# Nanobody mutations at a glutaredoxin surface

The target is a glutaredoxin from Gammaproteobacteria, a member of a family of small thiol-disulfide redox proteins. The site lies along a helix and the neighboring strands and loop.

Target sequence: MTTLTLYHREGCHLCDNMADALTPLAAELRFTLAYVDIDADPELRQRFNEKIPVLMVGEDVVCCHFLDEKALRQALTDG

Starting nanobody: QVQLQESGGGLVQPGGSLRLSCAASGTSSHNNYMGWYRQAPGKERELVASIHFFGRIKYAESVEGRFTISRDNVKNTLYLQMNSLKPEDTAMYYCRDYTYDSWGQGTQVTVSS

Folding the sequences together gives this model.
């Protein structure tokens, strides 16, 4: 089962919106979500500051800020 | 569509413990924003505990320190561990998934000597 990672920060409304939108898609498309707080790690904060939310599969970015469902579906079929 | 089924309620003495379960079916509830509510006769339904997508947990003041919310993403199950139960905890307890705006049918908890 493929794991997608959503990089997020406390108080991030766009992050909340993306998580809410991903929830039914995770059931439909049968992927697992991992949520990572970028403020827990200085390297993550430097990498993702101002870019969050960032949705990734492995090392590949699927989308930033807003969910791109087409990109998500393509990433899962290419995998 | 997510369907929620609560279990684990029952009759206990004051000071006792119960663990409620909320099994999700039809879809995955992995890391879903979910919560437990309760409703005593003649009262409005109130939030008891919730767990956010990112793991932030919120408790009603009346239960903080006594109740613990948790989830098992492998089993798609939300739990509420209730310790040091009091008569005022007597209520029907409901599980909610905020994204689907779905509720279970409830499980009765009765605390009396």
């Amino acid at each position: 089962m493929t794991t997608l990672t959503l990089y997020h920060r406390e108080g991030c409304h766009l992050c909340d919106n993306m998580a809410d939108a991903l929830t039914p898609l995770a059931a439909e498309l049968r992927f697992t979500l991992a949520y990572v707080d970028i403020d827990a790690d200085p390297e993550l904060r430097q990498r993702f500051n101002e870019k969050i939310p960032v949705l990734m599969v492995g090392e590949d970015v699927v989308c930033c800020h807003f969910l791109d469902e087409k990109a998500l579906r393509q990433a899962l079929t290419d995998g | 569509q997510v369907q929620l089924q609560e279990s684990g309620g029952g009759l206990v003495q004051p000071g006792g413990s119960l663990r409620l379960s909320c099994a999700a079916s039809g879809t995955s509830s992995h890391n879903n924003y979910m919560g437990w509510y309760r409703q005593a006769p003649g009262k409005e339904r109130e939030l008891v505990a919730s767990i956010h997508f990112f793991g932030r947990i919120k408790y009603a003041e009346s239960v903080e320190g006594r109740f613990t919310i948790s989830r098992d993403n492998v089993k798609n199950t939300l739990y509420l561990q209730m310790n040091s139960l009091k008569p005022e905890d007597t209520a029907m307890y409901y599980c909610r998934d905020y994204t689907y705006d779905s509720w279970g049918q409830g499980t009765q908890v009765t605390v009396s000597s």

Numbering is sequential along each chain, with no antibody scheme applied. All structures and binding effects here are computed, not measured. Each design mutates the running best, initially the starting nanobody, and is compared with it.

## 1. Ser28 to Gly, Asn31 to Ile

In CDR1, Ser28 rests against target Ala27 and Asn31 against target Tyr35. Our model estimates that these mutations diminish binding. No reliable pose emerges, perhaps because glycine loosens the loop or isoleucine fits poorly in place of a polar amide. The starting nanobody stays.

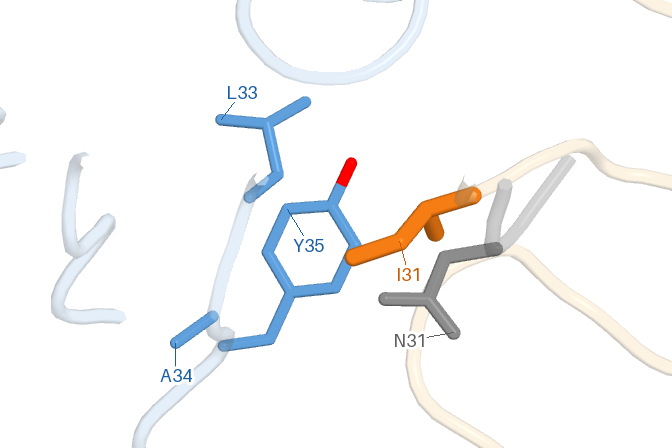
Asn31 to Ile near target Leu33, Ala34 and Tyr35, with the old side chain gray, the new one orange and target residues blue. In every panel, a dashed line is a polar contact in that particular model; a bond that most other predictions lack is treated as absent in the text.

## 2. Ser28 to Ile, Tyr100 to Trp

Ser28 meets target Ala27, while Tyr100 in CDR3 lies against target Pro24. The predicted effect on binding is unfavorable. The placement becomes uncertain, and either larger side chain could be crowding the helix. Neither is kept.

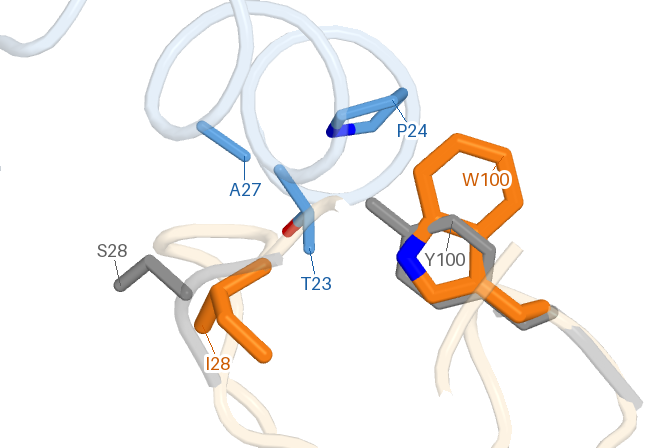
Tyr100 to Trp and Ser28 to Ile beside target Thr23, Pro24 and Ala27.

## 3. Tyr33 to Ser, Arg56 to Thr, Thr99 to Val

Tyr33 has no consistent contact, and Arg56 in CDR2 grazes target Glu10. Thr99 hydrogen-bonds to target Asp20 and packs against it and Thr23. Seemingly, this variant's predicted affinity is far lower than the running best's. It has no dependable pose. Valine cannot make Thr99's hydrogen bond, which may matter in this setting. The variant is dropped.

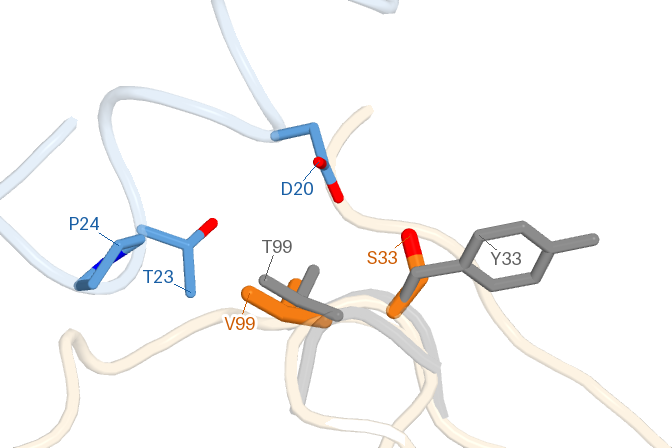
Thr99 to Val and Tyr33 to Ser near target Asp20, Thr23 and Pro24.

## 4. Asn31 to Asp, Thr99 to Phe

Asn31 touches target Tyr35, and Thr99 engages target Asp20 and Thr23. The model estimates that this pair sharply weakens binding. Docking is unresolved. Phenylalanine may be too large, and aspartate adds negative charge near an acidic surface. The starting nanobody remains the running best.

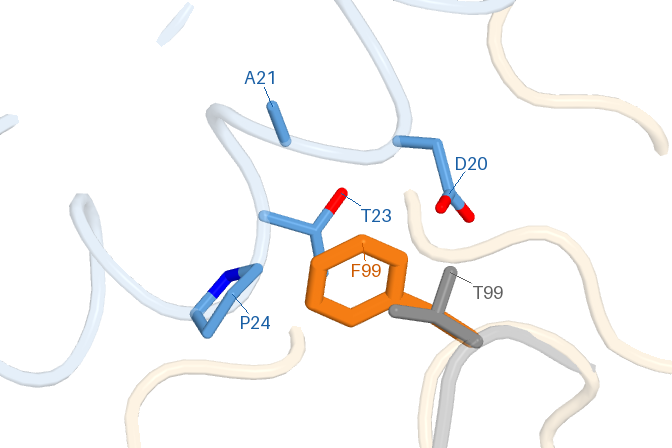
Thr99 to Phe near target Asp20, Thr23 and Pro24.

## 5. Asn32 to Thr, Tyr33 to Ser, His52 to Arg

Asn32 brushes target Thr23, Tyr33 has no regular partner, and His52 in CDR2 hydrogen-bonds to target Asp16. The computed effect is strongly favorable, and this becomes the running best.

The nanobody settles into a shifted pose. Arg52 packs against target Asp16, hydrogen-bonds to Asn17 and forms a salt bridge with Asp20. Ser33 also hydrogen-bonds to target Asp20, while Thr32 makes no lasting contact. Binder Phe53 and Phe54 gain backbone hydrogen bonds to target Asp16, and Arg56 reaches target Gly11. In exchange, Asn31 leaves target Tyr35 and Phe53 leaves target Asp20.

Arginine's long, positive side chain plausibly suits the two aspartates, one helical turn apart, and the small serine may make room for it. The three mutations arrive together, so none can take sole credit.

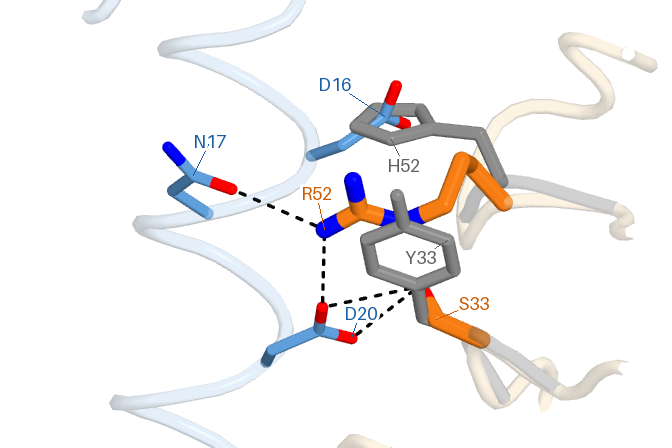
His52 to Arg and Tyr33 to Ser with target Asp16, Asn17 and Asp20, the old binder laid onto the new pose.

## 6. Arg52 to Lys, Phe53 to Tyr, Tyr98 to Phe

Arg52 spans target Asp16, Asn17 and Asp20. Phe53 packs against target Ala19 and Tyr35, and Tyr98 in CDR3 skims target Asp20. Predicted affinity appears much lower, and the model finds no convincing complex. Lysine keeps the charge but lacks arginine's broad hydrogen-bonding group, one possible cause. The mutations are discarded.

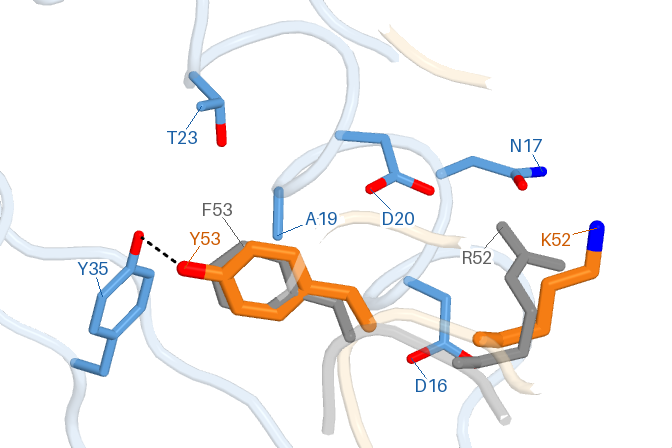
Phe53 to Tyr and Arg52 to Lys around target Asp16, Asn17, Asp20 and Tyr35.

## 7. Phe53 to Tyr, Arg56 to Gly, Tyr98 to Val

Phe53 contacts target Asp16, Ala19 and Tyr35. Arg56 lies against target Gly11 and His13 and forms a salt bridge with Asp16, while Tyr98 only grazes target Asp20. Our model estimates a large loss of binding, with no trustworthy pose. Tyr53 recurs from design 6, suggesting without proof that its hydroxyl is unwelcome. Design 5 stands.

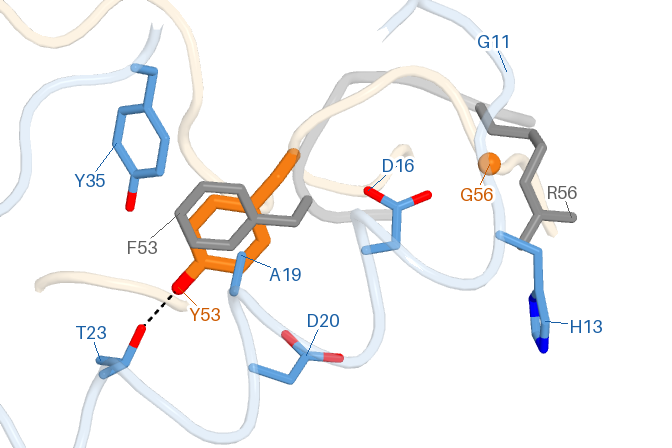
Phe53 to Tyr and Arg56 to Gly near target Gly11, His13, Asp16 and Tyr35.

## 8. Ser33 to Phe, Tyr98 to Lys, Thr99 to Leu

Ser33 and Thr99 both hydrogen-bond to target Asp20, which Tyr98 touches lightly. The predicted effect is very unfavorable. The binding mode is uncertain, though swapping two small hydroxyl residues for bulky hydrophobic ones could crowd that aspartate. Nothing carries forward.

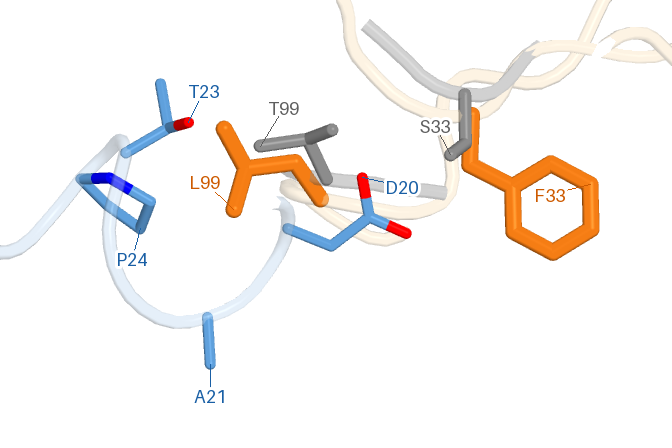
Thr99 to Leu and Ser33 to Phe near target Asp20, Thr23 and Pro24.

## 9. Arg52 to Tyr, Phe53 to His, Thr99 to Asn

Arg52 and Thr99 bond to target Asp20, and Phe53 covers target Ala19 and Tyr35. Affinity seems to fall steeply in the prediction. No clear pose results. Tyrosine cannot replace the salt bridge, and histidine is a more polar packing partner, so either may contribute. The running best is unchanged.

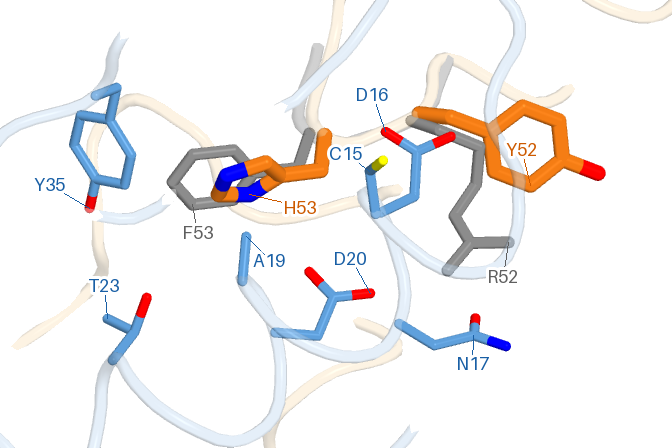
Arg52 to Tyr and Phe53 to His by target Asp16, Ala19, Asp20 and Tyr35.

## 10. Ser33 to Lys, Phe54 to Ile, Arg56 to Ser

Ser33 bonds to target Asp20, and Arg56 pairs with target Asp16. Phe54 nestles among target Leu6, His8, Cys15, Asp16, Ala19 and Tyr35. The model estimates that these mutations greatly diminish binding, and it cannot place the variant reliably. Isoleucine may underfill the ring's space, or lysine may overfill serine's. All three are dropped.

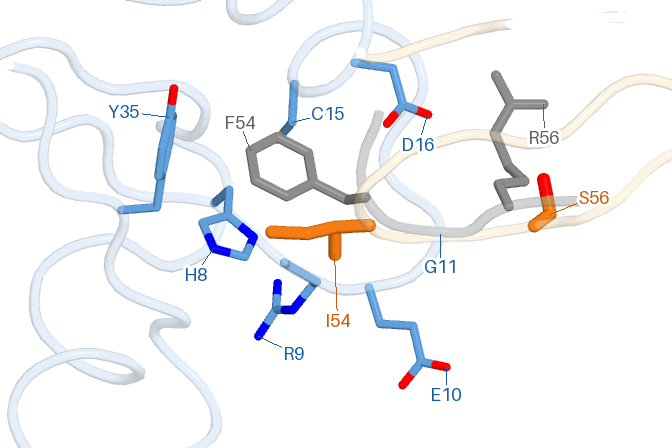
Phe54 to Ile and Arg56 to Ser near target His8, Cys15, Asp16 and Tyr35.

## 11. Phe53 to Thr, Arg56 to Tyr, Tyr100 to Phe

Phe53 packs against target Ala19 and Tyr35, Arg56 meets target Gly11, His13 and Asp16, and Tyr100 skims target Thr23 and Pro24. The computed effect is strongly unfavorable. With the pose in doubt, the loss of Phe53's broad ring is only a candidate explanation. Design 5 stays.

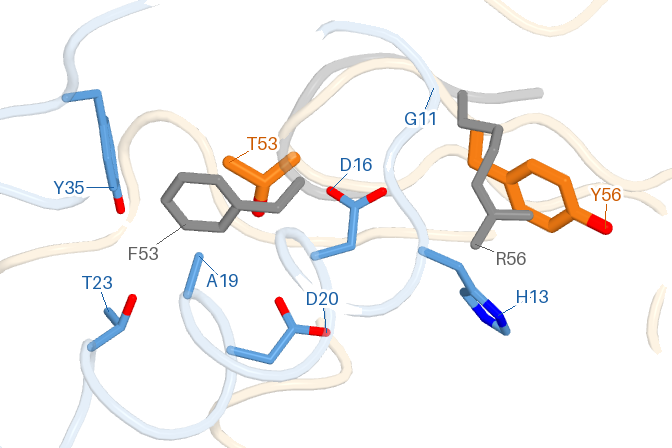
Phe53 to Thr and Arg56 to Tyr near target Gly11, Asp16, Ala19 and Tyr35.

## 12. Tyr98 to Lys, Thr99 to His

Tyr98 brushes target Asp20, while Thr99 bonds to it and packs against target Thr23. This variant's predicted affinity is far below the running best's, and its docking is unsettled. Histidine may be too bulky here, and a nearby lysine seemingly offers no rescue. Neither is retained.

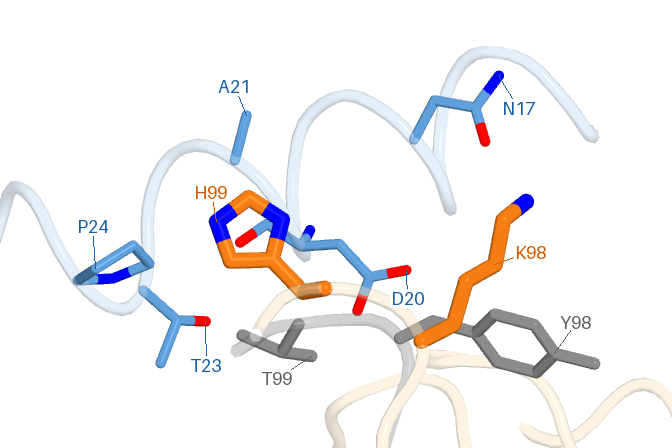
Thr99 to His and Tyr98 to Lys beside target Asn17, Asp20 and Thr23.

## 13. His30 to Tyr, Tyr98 to His, Tyr100 to Asp

His30 in CDR1 has no stable contact, and the tyrosines merely graze target Asp20, Thr23 and Pro24. Our model estimates much weaker binding, with no credible pose. Such light contacts do not explain so large a loss. The variant is set aside.

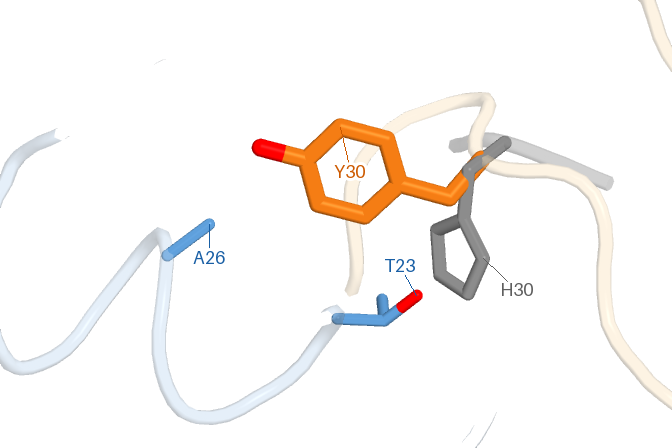
His30 to Tyr near target Thr23 and Ala26.

## 14. His30 to Phe, Phe53 to Leu, Phe54 to Tyr

His30 has no regular partner, while both phenylalanines pack against target Ala19 and Tyr35, and Phe54 also reaches target Leu6, His8, Cys15 and Asp16. The predicted effect is very unfavorable. No firm placement emerges, perhaps because this patch needs a close match in shape as well as hydrophobicity. Design 5 holds.

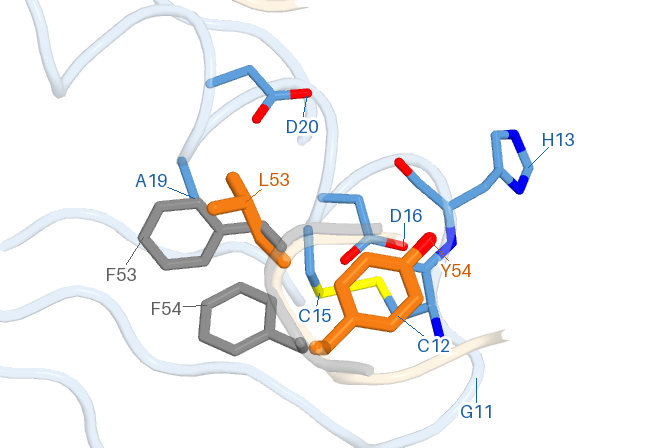
Phe54 to Tyr and Phe53 to Leu around target Cys15, Asp16 and Ala19.

## 15. Arg56 to Thr, Thr99 to Val

Arg56 touches target Gly11 and His13 and forms a salt bridge with Asp16. Thr99 bonds to target Asp20 and packs against it and Thr23. Seemingly, predicted affinity is higher, and this becomes the running best.

Thr56 only brushes target Gly11 and Asp16, while Val99 packs against target Asp20 and Pro24. Valine keeps threonine's shape and may suit the nonpolar proline ring, though neither mutation is tested alone.

Both mutations appeared in design 3, which differs from this one only in lacking Thr32 and Arg52. Perhaps the old polar contacts become dispensable once Arg52 engages the target's aspartates.

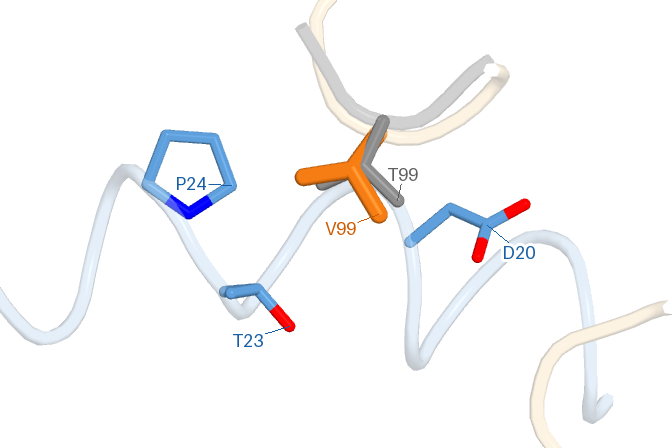
Thr99 to Val against target Asp20, Thr23 and Pro24.

## 16. Phe53 to Glu, Tyr98 to Asn, Tyr100 to Arg

Phe53 packs against target Asp16, Ala19 and Tyr35. Tyr98 now has no consistent contact, and Tyr100 grazes target Pro24. The model estimates that these mutations sharply diminish binding, so they are dropped.

Glu53 keeps the backbone bond to target Asp16 and contact with Tyr35 but loses the other packing. Asn98 and Arg100 find no steady partners. The pose moves: His30 meets target Leu33, and Asn31 bonds to target Asp20 and Thr23, but Ser33 and Val99 lose their contacts. Repulsion between glutamate and the target's aspartates is a plausible cause.

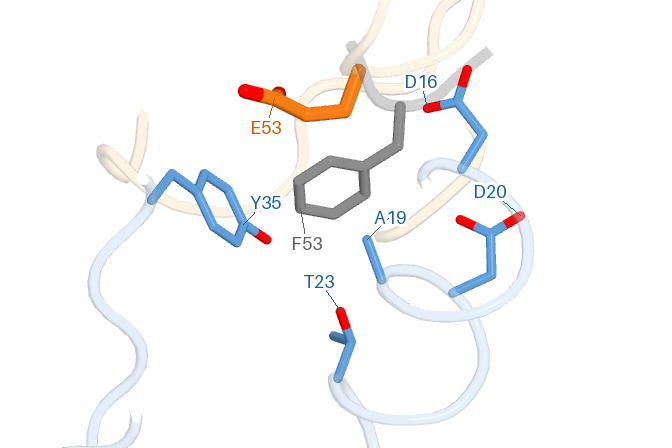
Phe53 to Glu near target Asp16, Ala19, Asp20 and Tyr35.

## What this target wants

Design 15 is the overall best, carrying Thr32, Ser33, Arg52, Thr56 and Val99. It has a confidently modelled interface and is predicted to bind far better than the starting nanobody.

Final nanobody: QVQLQESGGGLVQPGGSLRLSCAASGTSSHNTSMGWYRQAPGKERELVASIRFFGTIKYAESVEGRFTISRDNVKNTLYLQMNSLKPEDTAMYYCRDYVYDSWGQGTQVTVSS

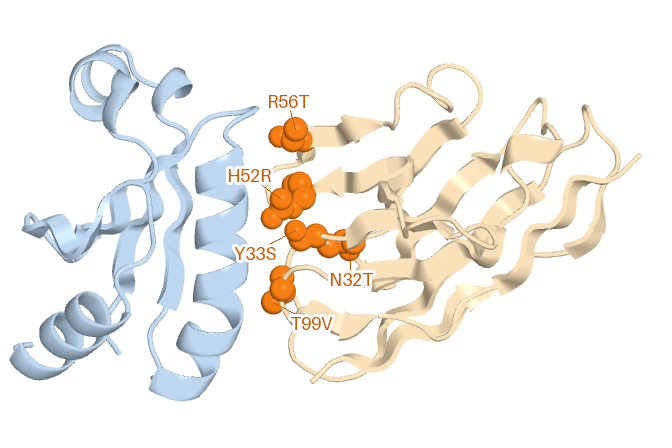
The final complex, with the target pale blue, the binder pale orange and side chains that differ from the start as orange spheres.

The predictions favor arginine at binder position 52, spanning target Asp16, Asn17 and Asp20, supported by a small hydrogen-bond donor at 33. They favor phenylalanines at 53 and 54, whose backbones bond to target Asp16 and whose rings cover target Ala19 and Tyr35, with Phe54 extending to target Leu6, His8 and Cys15. With that core present, they favor compact valine at 99 against target Asp20 and Pro24, together with threonine at 56.

The predictions disfavor replacing Arg52 or either phenylalanine, even conservatively, as well as bulk at 33 or 99 and added negative charge near the acidic helix. Because every design changes several residues, these preferences remain inferences from combinations.